The target is a TIGR02444 family protein from Paracoccaceae.

Target sequence: MNGEDALWAAITAAYARPGIAPLCLRLQDQGGIDVMVLLGLCYAARELGAPLSPAEVQALRSRSEPWRAAAVRPARALRIALRAPVAGVGDDQREGFRDRLKAVELAAERVQAGIIAEWLAARGAGAADPLPGLRSFLGGTPVTEGEIGQLLDAFGPDQGASR

Starting nanobody, numbered sequentially along the chain: ELQLVESGGGLVQAGGSLTVSCAASGFTTSNEAMHWSRQAPGKERELVATIVSSSVTKYADTVKGRFTISRDNAKNTLYLQMNSLKPEDTAMYYCARLQGMGLPRFYWGQGTQVTVSG

A model of the two together, with the target as the first chain:
Amino acid sequence: MNGEDALWAAITAAYARPGIAPLCLRLQDQGGIDVMVLLGLCYAARELGAPLSPAEVQALRSRSEPWRAAAVRPARALRIALRAPVAGVGDDQREGFRDRLKAVELAAERVQAGIIAEWLAARGAGAADPLPGLRSFLGGTPVTEGEIGQLLDAFGPDQGASR
Amino acid sequence: ELQLVESGGGLVQAGGSLTVSCAASGFTTSNEAMHWSRQAPGKERELVATIVSSSVTKYADTVKGRFTISRDNAKNTLYLQMNSLKPEDTAMYYCARLQGMGLPRFYWGQGTQVTVSG
Repeated sequence: MNGEDALWAAITAAYARPGIAPLCLRLQDQGGIDVMVLLGLCYAARELGAPLSPAEVQALRSRSEPWRAAAVRPARALRIALRAPVAGVGDDQREGFRDRLKAVELAAERVQAGIIAEWLAARGAGAADPLPGLRSFLGGTPVTEGEIGQLLDAFGPDQGASR
Repeated sequence: ELQLVESGGGLVQAGGSLTVSCAASGFTTSNEAMHWSRQAPGKERELVATIVSSSVTKYADTVKGRFTISRDNAKNTLYLQMNSLKPEDTAMYYCARLQGMGLPRFYWGQGTQVTVSG
């Protein structure tokens, strides 16, 4: 099984569970949290049984940040900026363009998933406890211990691939 | 513009089989993460299955071994083959596509009703 596809399937399935997307977006909006990395941390802990330490969290952020800066953030910023009307451009034309930007942003997130999967495949032994790494990553963001548990519970060890 | 239309629901006896379909328009489903969810009366929506590629799928524990998610790229259509159906599988079945991680939404279809009697 392709490690990128396995991670992508787990993350998108977790994001589809009730309450997960709103929680992730609040953390993004309030704390600037990279949701792809956040869900990657939960995936490593729950699906791979190999949580990231705080040091590994920083290493992973450093590995994926160049792509996020080059593609994910600019596409998102343009999509957001175009919520407002633009003189000389009809609302239908602007919204059609924004729909294409949503697809570009998603494609950029898929590339980031590949970077995360490659890093996870190449790493050494994982930590025992997911909480130090997650708390380090989420530091300064208003998040409860219950909400951290909710994110982890969106992933499960018996959600394996099927033929 | 973008549409997901489920079909193929109906009444089936416990132990029987049924396949539901989701026709997509306005986007290509190949290489996209696609999902089936269901909602029984008075219950929260439950994720049932996810497909990322022809060989990468995930299932909820409640349906594992009984349900198979697949897609036909030429027809731009997602399928859920449901075998060994139980009364507990009675629900409205929805297909869904992720809009993006920076967005709070999925695109959802209107749903197709599956009722398992007996």

All structures and binding outcomes described here were computed by a model, not measured.

Round 1 introduced Ser55→Arg into the binder's CDR2, and what came out was no real shift in predicted binding. Serine had only grazed the target's Met1, and the much longer arginine did no more, while binder Val52 lost its contact with target Asp5. The starting design remained the reference, the best design so far and the basis for the next change.

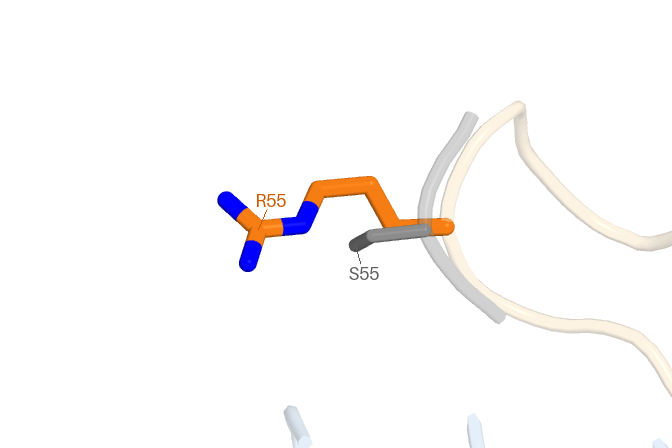
Ser55→Arg, with the old side chain in gray and the new in orange; target residues, blue in close-ups, are too distant to appear here. The close-ups each come from a single predicted structure, whose polar contacts are dashed; a bond that most other predictions lack is treated as absent in the text.

Round 2, Leu103→Trp in CDR3, could be summed up as a neutral change in the prediction. Like leucine, tryptophan lay against the target's Arg79 and Lys102. Its backbone no longer hydrogen-bonded to target Tyr15, and binder Met101 lost touch with target Thr12. The large ring found no new partner, and Leu103 was kept.

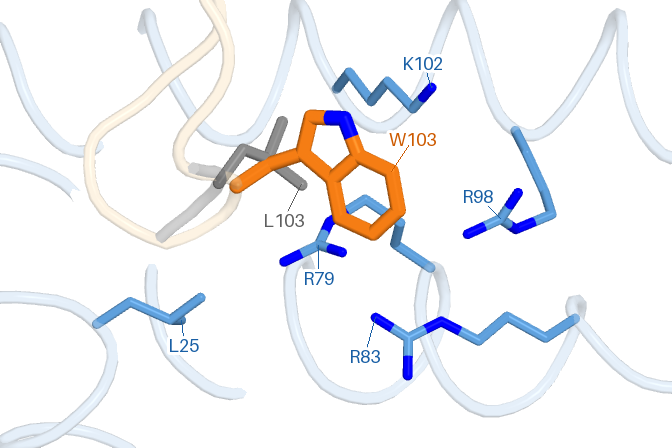
Leu103→Trp beside target Leu25, Arg79, Arg83, Arg98 and Lys102.

In round 3, the model suggested that Ala33→Val + Phe106→Leu left affinity higher than before. In CDR1, valine kept alanine's contact with target Thr12 and also reached Trp8. In CDR3, leucine retained target Ala16 but gave up phenylalanine's contact with Tyr15. Elsewhere, binder Asn31 lost its backbone hydrogen bond to target Arg110, and binder Val52 and Leu98 parted from target Asp5 and Trp8, respectively. Valine's extra methyl groups plausibly suited the tryptophan ring, but neither change was tested alone, so the credit could not be divided. Both entered the reference.

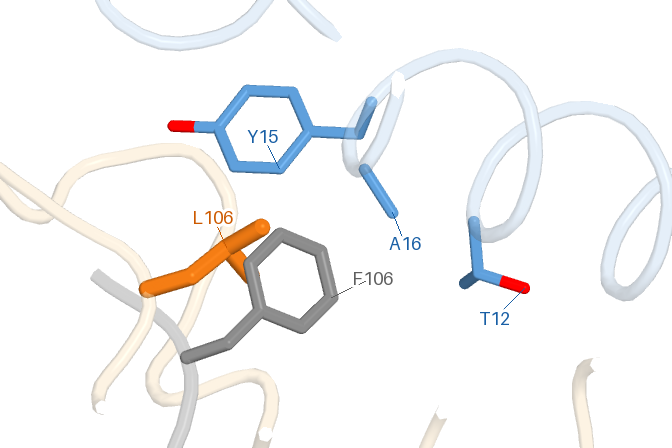
Phe106→Leu beside target Thr12, Tyr15 and Ala16.

Round 4 assessed His35→Leu in CDR1, and the computed verdict was a loss. Histidine had rested against target Ala16, which leucine hardly reached, and binder Leu98 came away from target Leu106. The flat, polar ring may have fitted this spot in a way that a branched hydrocarbon could not. The reference kept His35.

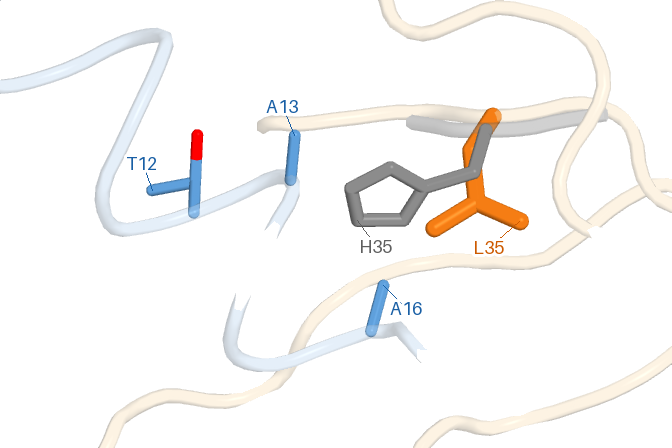
His35→Leu with target Thr12, Ala13 and Ala16.

In round 5, predicted engagement of the target by the Leu98→Ile variant waned sharply. This CDR3 leucine had spanned the target's Thr12, Tyr15 and Leu106, whereas isoleucine missed Leu106. In CDR2, Val52 also lost target Trp8 and Val56 lost target Met1. Leucine and isoleucine are isomers, so shape was the likely cause: branching nearer the backbone may have spoiled the fit between target helices. The change was dropped.

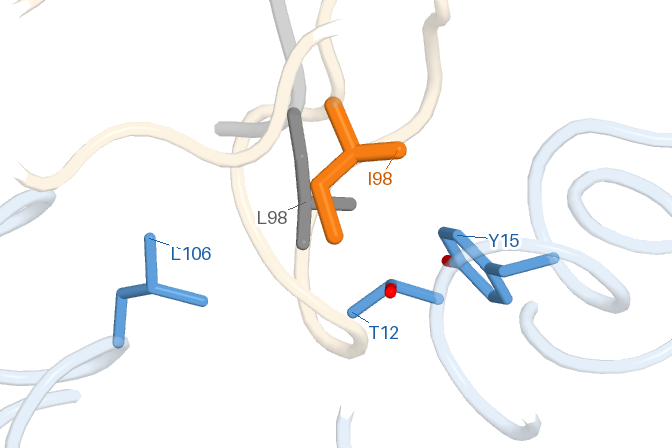
Leu98→Ile among target Thr12, Tyr15 and Leu106.

Introducing Val33→Asp in round 6 brought a steep decline in modelled binding. Aspartate still touched target Trp8 and even hydrogen-bonded to it, but lost valine's contact with target Thr12. Stripping water from a carboxylate is costly, and the new bond probably did not repay that cost at a site where alanine and valine had both been accommodated. Val33 stayed.

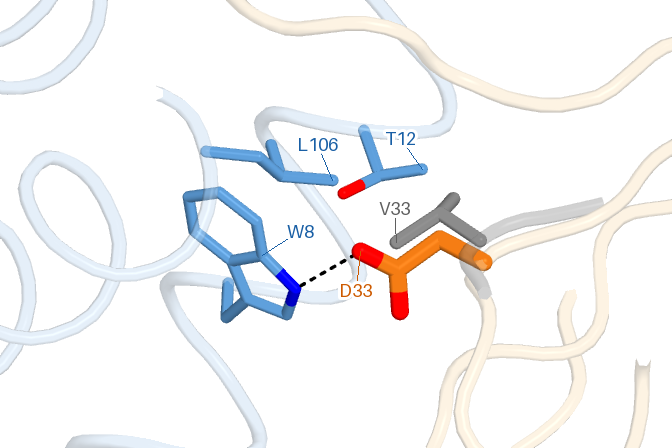
Val33→Asp with target Trp8, Thr12 and Leu106.

The summary for round 7, Arg97→Phe + Gly100→Tyr in CDR3, was a large predicted setback. Arg97 had formed a salt bridge with target Asp99, while phenylalanine made no lasting contact. Gly100 had skimmed the target's Tyr15, Leu106 and Glu109; tyrosine instead leaned on its Arg79 and Lys102. Binder Leu103 lost both its contact with Arg79 and its backbone hydrogen bond to Tyr15, and binder Met101 lost target Thr12. The missing salt bridge, crowding of the loop, or both could have been responsible. Neither change was retained.

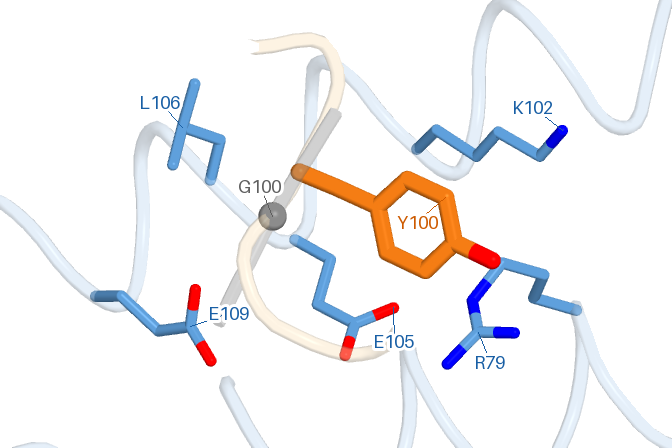
Gly100→Tyr near target Arg79, Lys102, Glu105, Leu106 and Glu109.

For round 8, the model indicated that Met101→Leu left affinity about where it was. Methionine had nestled among the target's Ile11, Thr12, Tyr15, Met36 and Glu109. The shorter leucine gave up Ile11 and Thr12 but preserved the rest, including the backbone hydrogen bonds to Tyr15 and Glu109. Those bonds and a hydrophobic side chain were apparently enough at this CDR3 position. The reference kept methionine.

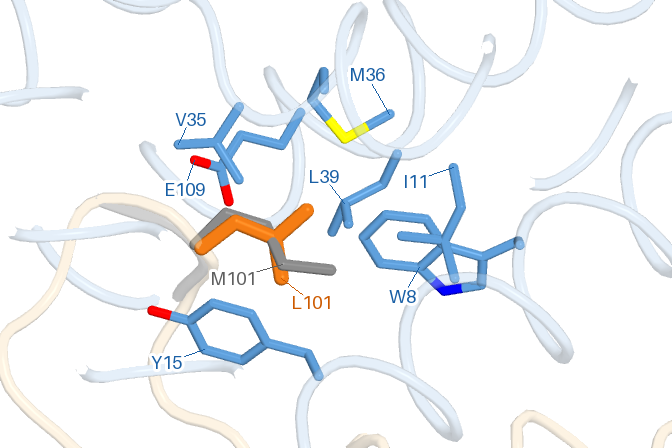
Met101→Leu among target Trp8, Ile11, Tyr15, Val35, Met36, Leu39 and Glu109.

Round 9 evaluated Gly102→Tyr, with a predicted loss as the verdict. The glycine backbone had hydrogen-bonded to the target's Gln28, Arg79 and Glu109. Tyrosine exchanged these bonds for packing against target Gln28, Val35, Arg76 and Glu109, plus hydrogen bonds to target Asp34 and the Val35 backbone. The new contacts seemingly could not replace the close backbone approach that glycine allowed, and Gly102 remained.

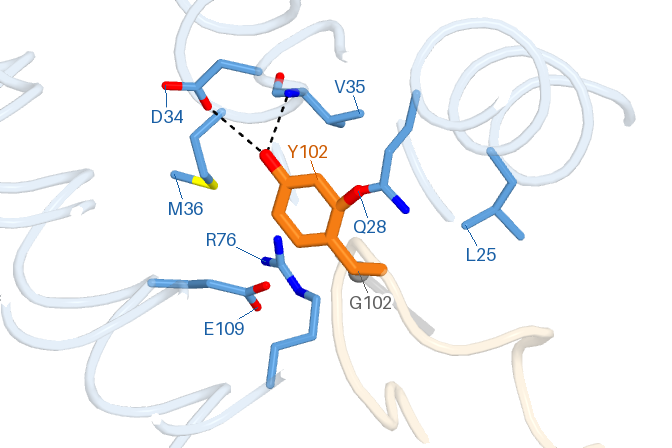
Gly102→Tyr with target residues including Gln28, Asp34, Val35, Arg76 and Glu109.

In round 10, modelled engagement by the Leu103→Gly variant intensified greatly. Leucine's packing against target Arg79 and Lys102 and its backbone hydrogen bond to target Tyr15 disappeared, and glycine only brushed the target's Leu25 and Arg79. Its binder neighbors gained, however: Pro104 settled against Arg79 and Lys102, and Arg105 reached target Ala21. Since tryptophan had performed much like leucine here, the benefit probably came from glycine's backbone freedom letting the loop reseat. This variant became the reference.

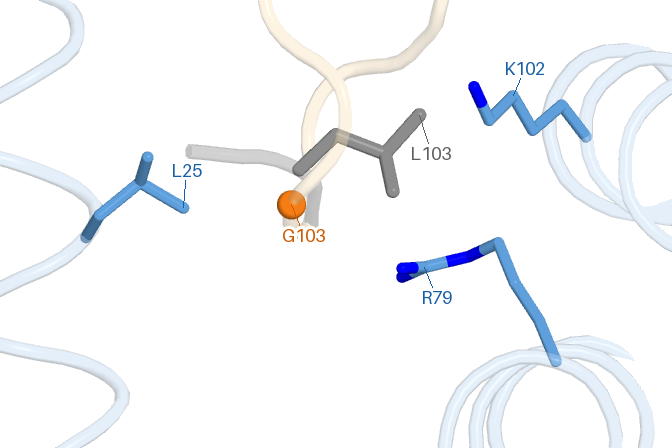
Leu103→Gly beside target Leu25, Arg79 and Lys102.

Round 11 introduced Arg105→Gly, which yielded an improvement in predicted binding. Arginine's contact with target Ala21 gave way to a faint one with target Tyr15. Binder Met101 gained packing against target Trp8 while losing it against Glu109, and binder Gly102 gained a backbone hydrogen bond to target Arg79. Binder Leu106 lost a contact with Tyr15. Again, a more pliable CDR3 may have helped nearby residues find their places. The change was carried into the reference.

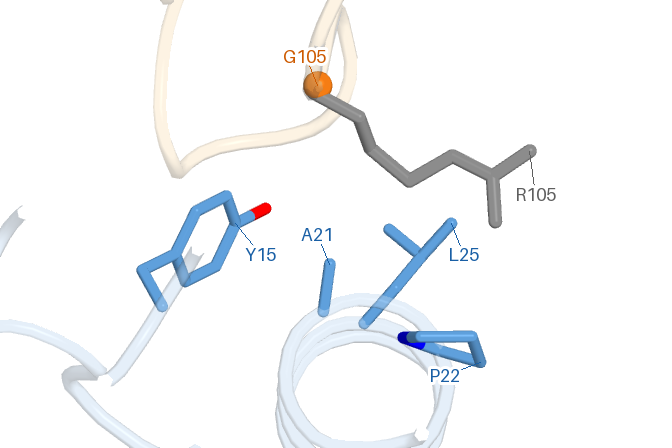
Arg105→Gly near target Tyr15, Ala21, Pro22 and Leu25.

Round 12, Thr50→Pro in CDR2, amounted to a severe computed setback. Threonine had lightly touched the target's Ala9, Thr12 and Ala13, and proline grazed only Ala13. Farther off, binder Leu47 lost target Arg17 and binder Val56 lost target Met1 and Asp5, although binder Thr57 and Met101 picked up target Ala9 and Thr12, respectively. Proline restricts the backbone and lacks an amide hydrogen, so it may have distorted the strand supporting CDR2. Thr50 was kept.

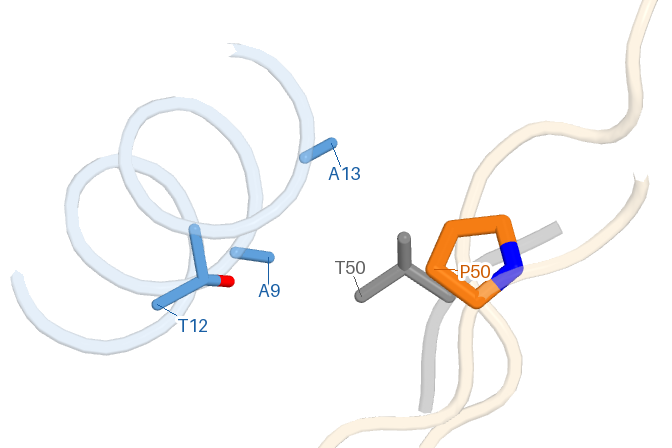
Thr50→Pro with target Ala9, Thr12 and Ala13.

According to the model, Gly100→Arg in round 13 left affinity lower than before. Where glycine had made only glancing contacts, arginine pressed against target Arg79, bringing its positive charge near both that residue and target Arg83. Binder Met101 traded target Trp8 and Ile11 for Glu109. The backbones of binder Gly102 and Gly103 gained hydrogen bonds to target Tyr15, but Gly102 lost its bond to Arg79. Charge repulsion was a plausible cause, as was bulk, which would also fit the earlier tyrosine variant. The reference stood.

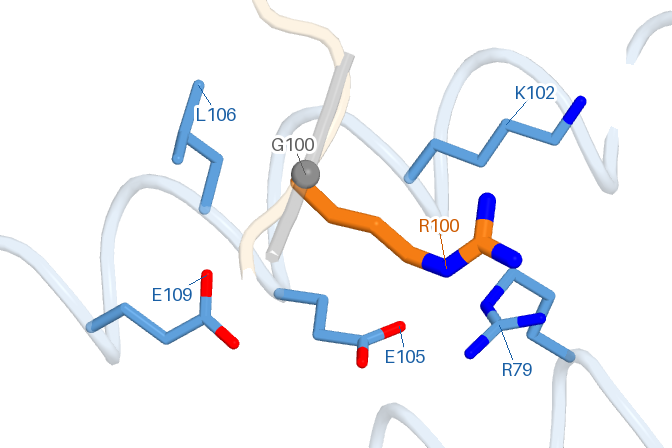
Gly100→Arg near target Arg79, Lys102, Glu105, Leu106 and Glu109.

Round 14 tested Leu106→Ile, and the predicted verdict was neutral. Isoleucine kept leucine's contact with target Ala16 and added target Tyr15, to no evident benefit. The same swap had been very costly at binder position 98, suggesting that shape mattered less here. Leu106 stayed in the reference.

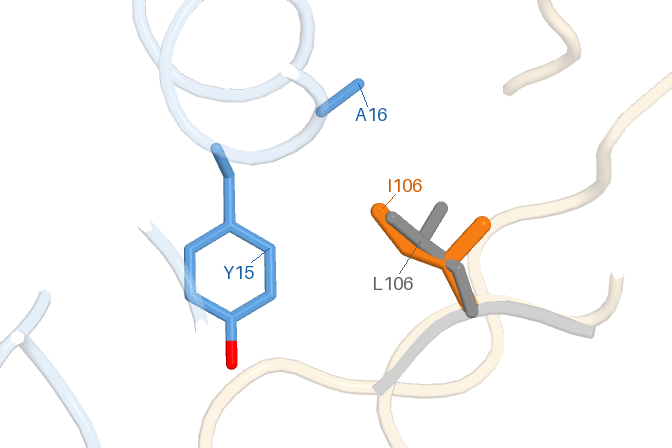
Leu106→Ile beside target Tyr15 and Ala16.

In round 15, expected engagement by the Thr57→Val variant persisted essentially unchanged. Neither side chain made a stable contact with the target from this CDR2 position, so replacing a hydroxyl with a methyl presumably had little to affect. The change was not adopted.

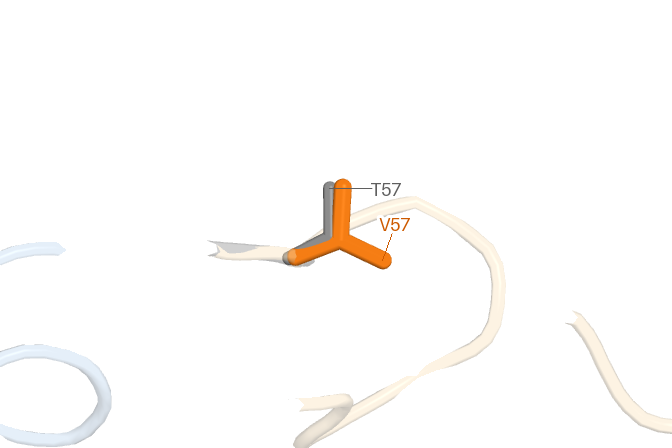
Thr57→Val, with no target residue near enough to be drawn.

The best design overall was the reference from round 11, carrying Ala33→Val + Leu103→Gly + Arg105→Gly + Phe106→Leu. It was predicted to bind far better than the start, and its interface was modelled with confidence.

Final sequence: ELQLVESGGGLVQAGGSLTVSCAASGFTTSNEVMHWSRQAPGKERELVATIVSSSVTKYADTVKGRFTISRDNAKNTLYLQMNSLKPEDTAMYYCARLQGMGGPGLYWGQGTQVTVSG

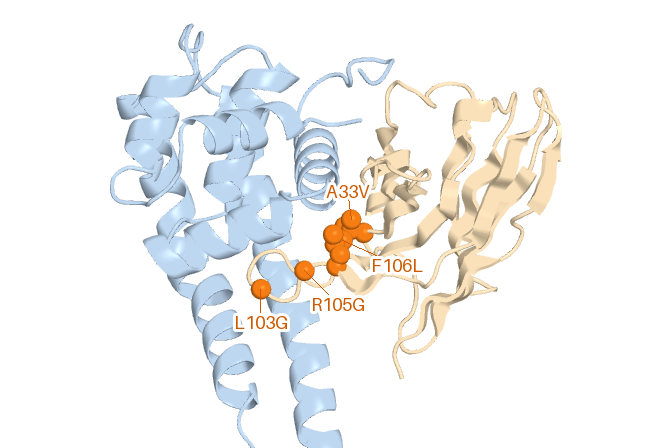
The whole final complex, with the target in pale blue, the binder in pale orange and the side chains that differ from the start as orange spheres.

Taken together, the predictions favored a binder that covered the target's helical face from Trp8 to Ala16 with well-fitted, mostly nonpolar side chains. On the binder, that meant valine at 33, histidine at 35 and specifically leucine at 98, with more latitude at 101 (methionine or leucine) and 106 (leucine or isoleucine). Binder Leu47, Val52 and Val56 added packing, and binder Lys58 formed a salt bridge with target Glu47, though none of these was varied.

In CDR3, the predictions favored glycine at 100, 102, 103 and 105, with the backbone of residues 101 and 102 supplying hydrogen bonds to target Gln28, Arg79 and Glu109, and binder Pro104 lying against target Arg79 and Lys102. They disfavored a negative charge at binder position 33, leucine at 35, proline at 50, isoleucine at 98, arginine at 100 and tyrosine at 102, as well as phenylalanine at 97 combined with tyrosine at 100.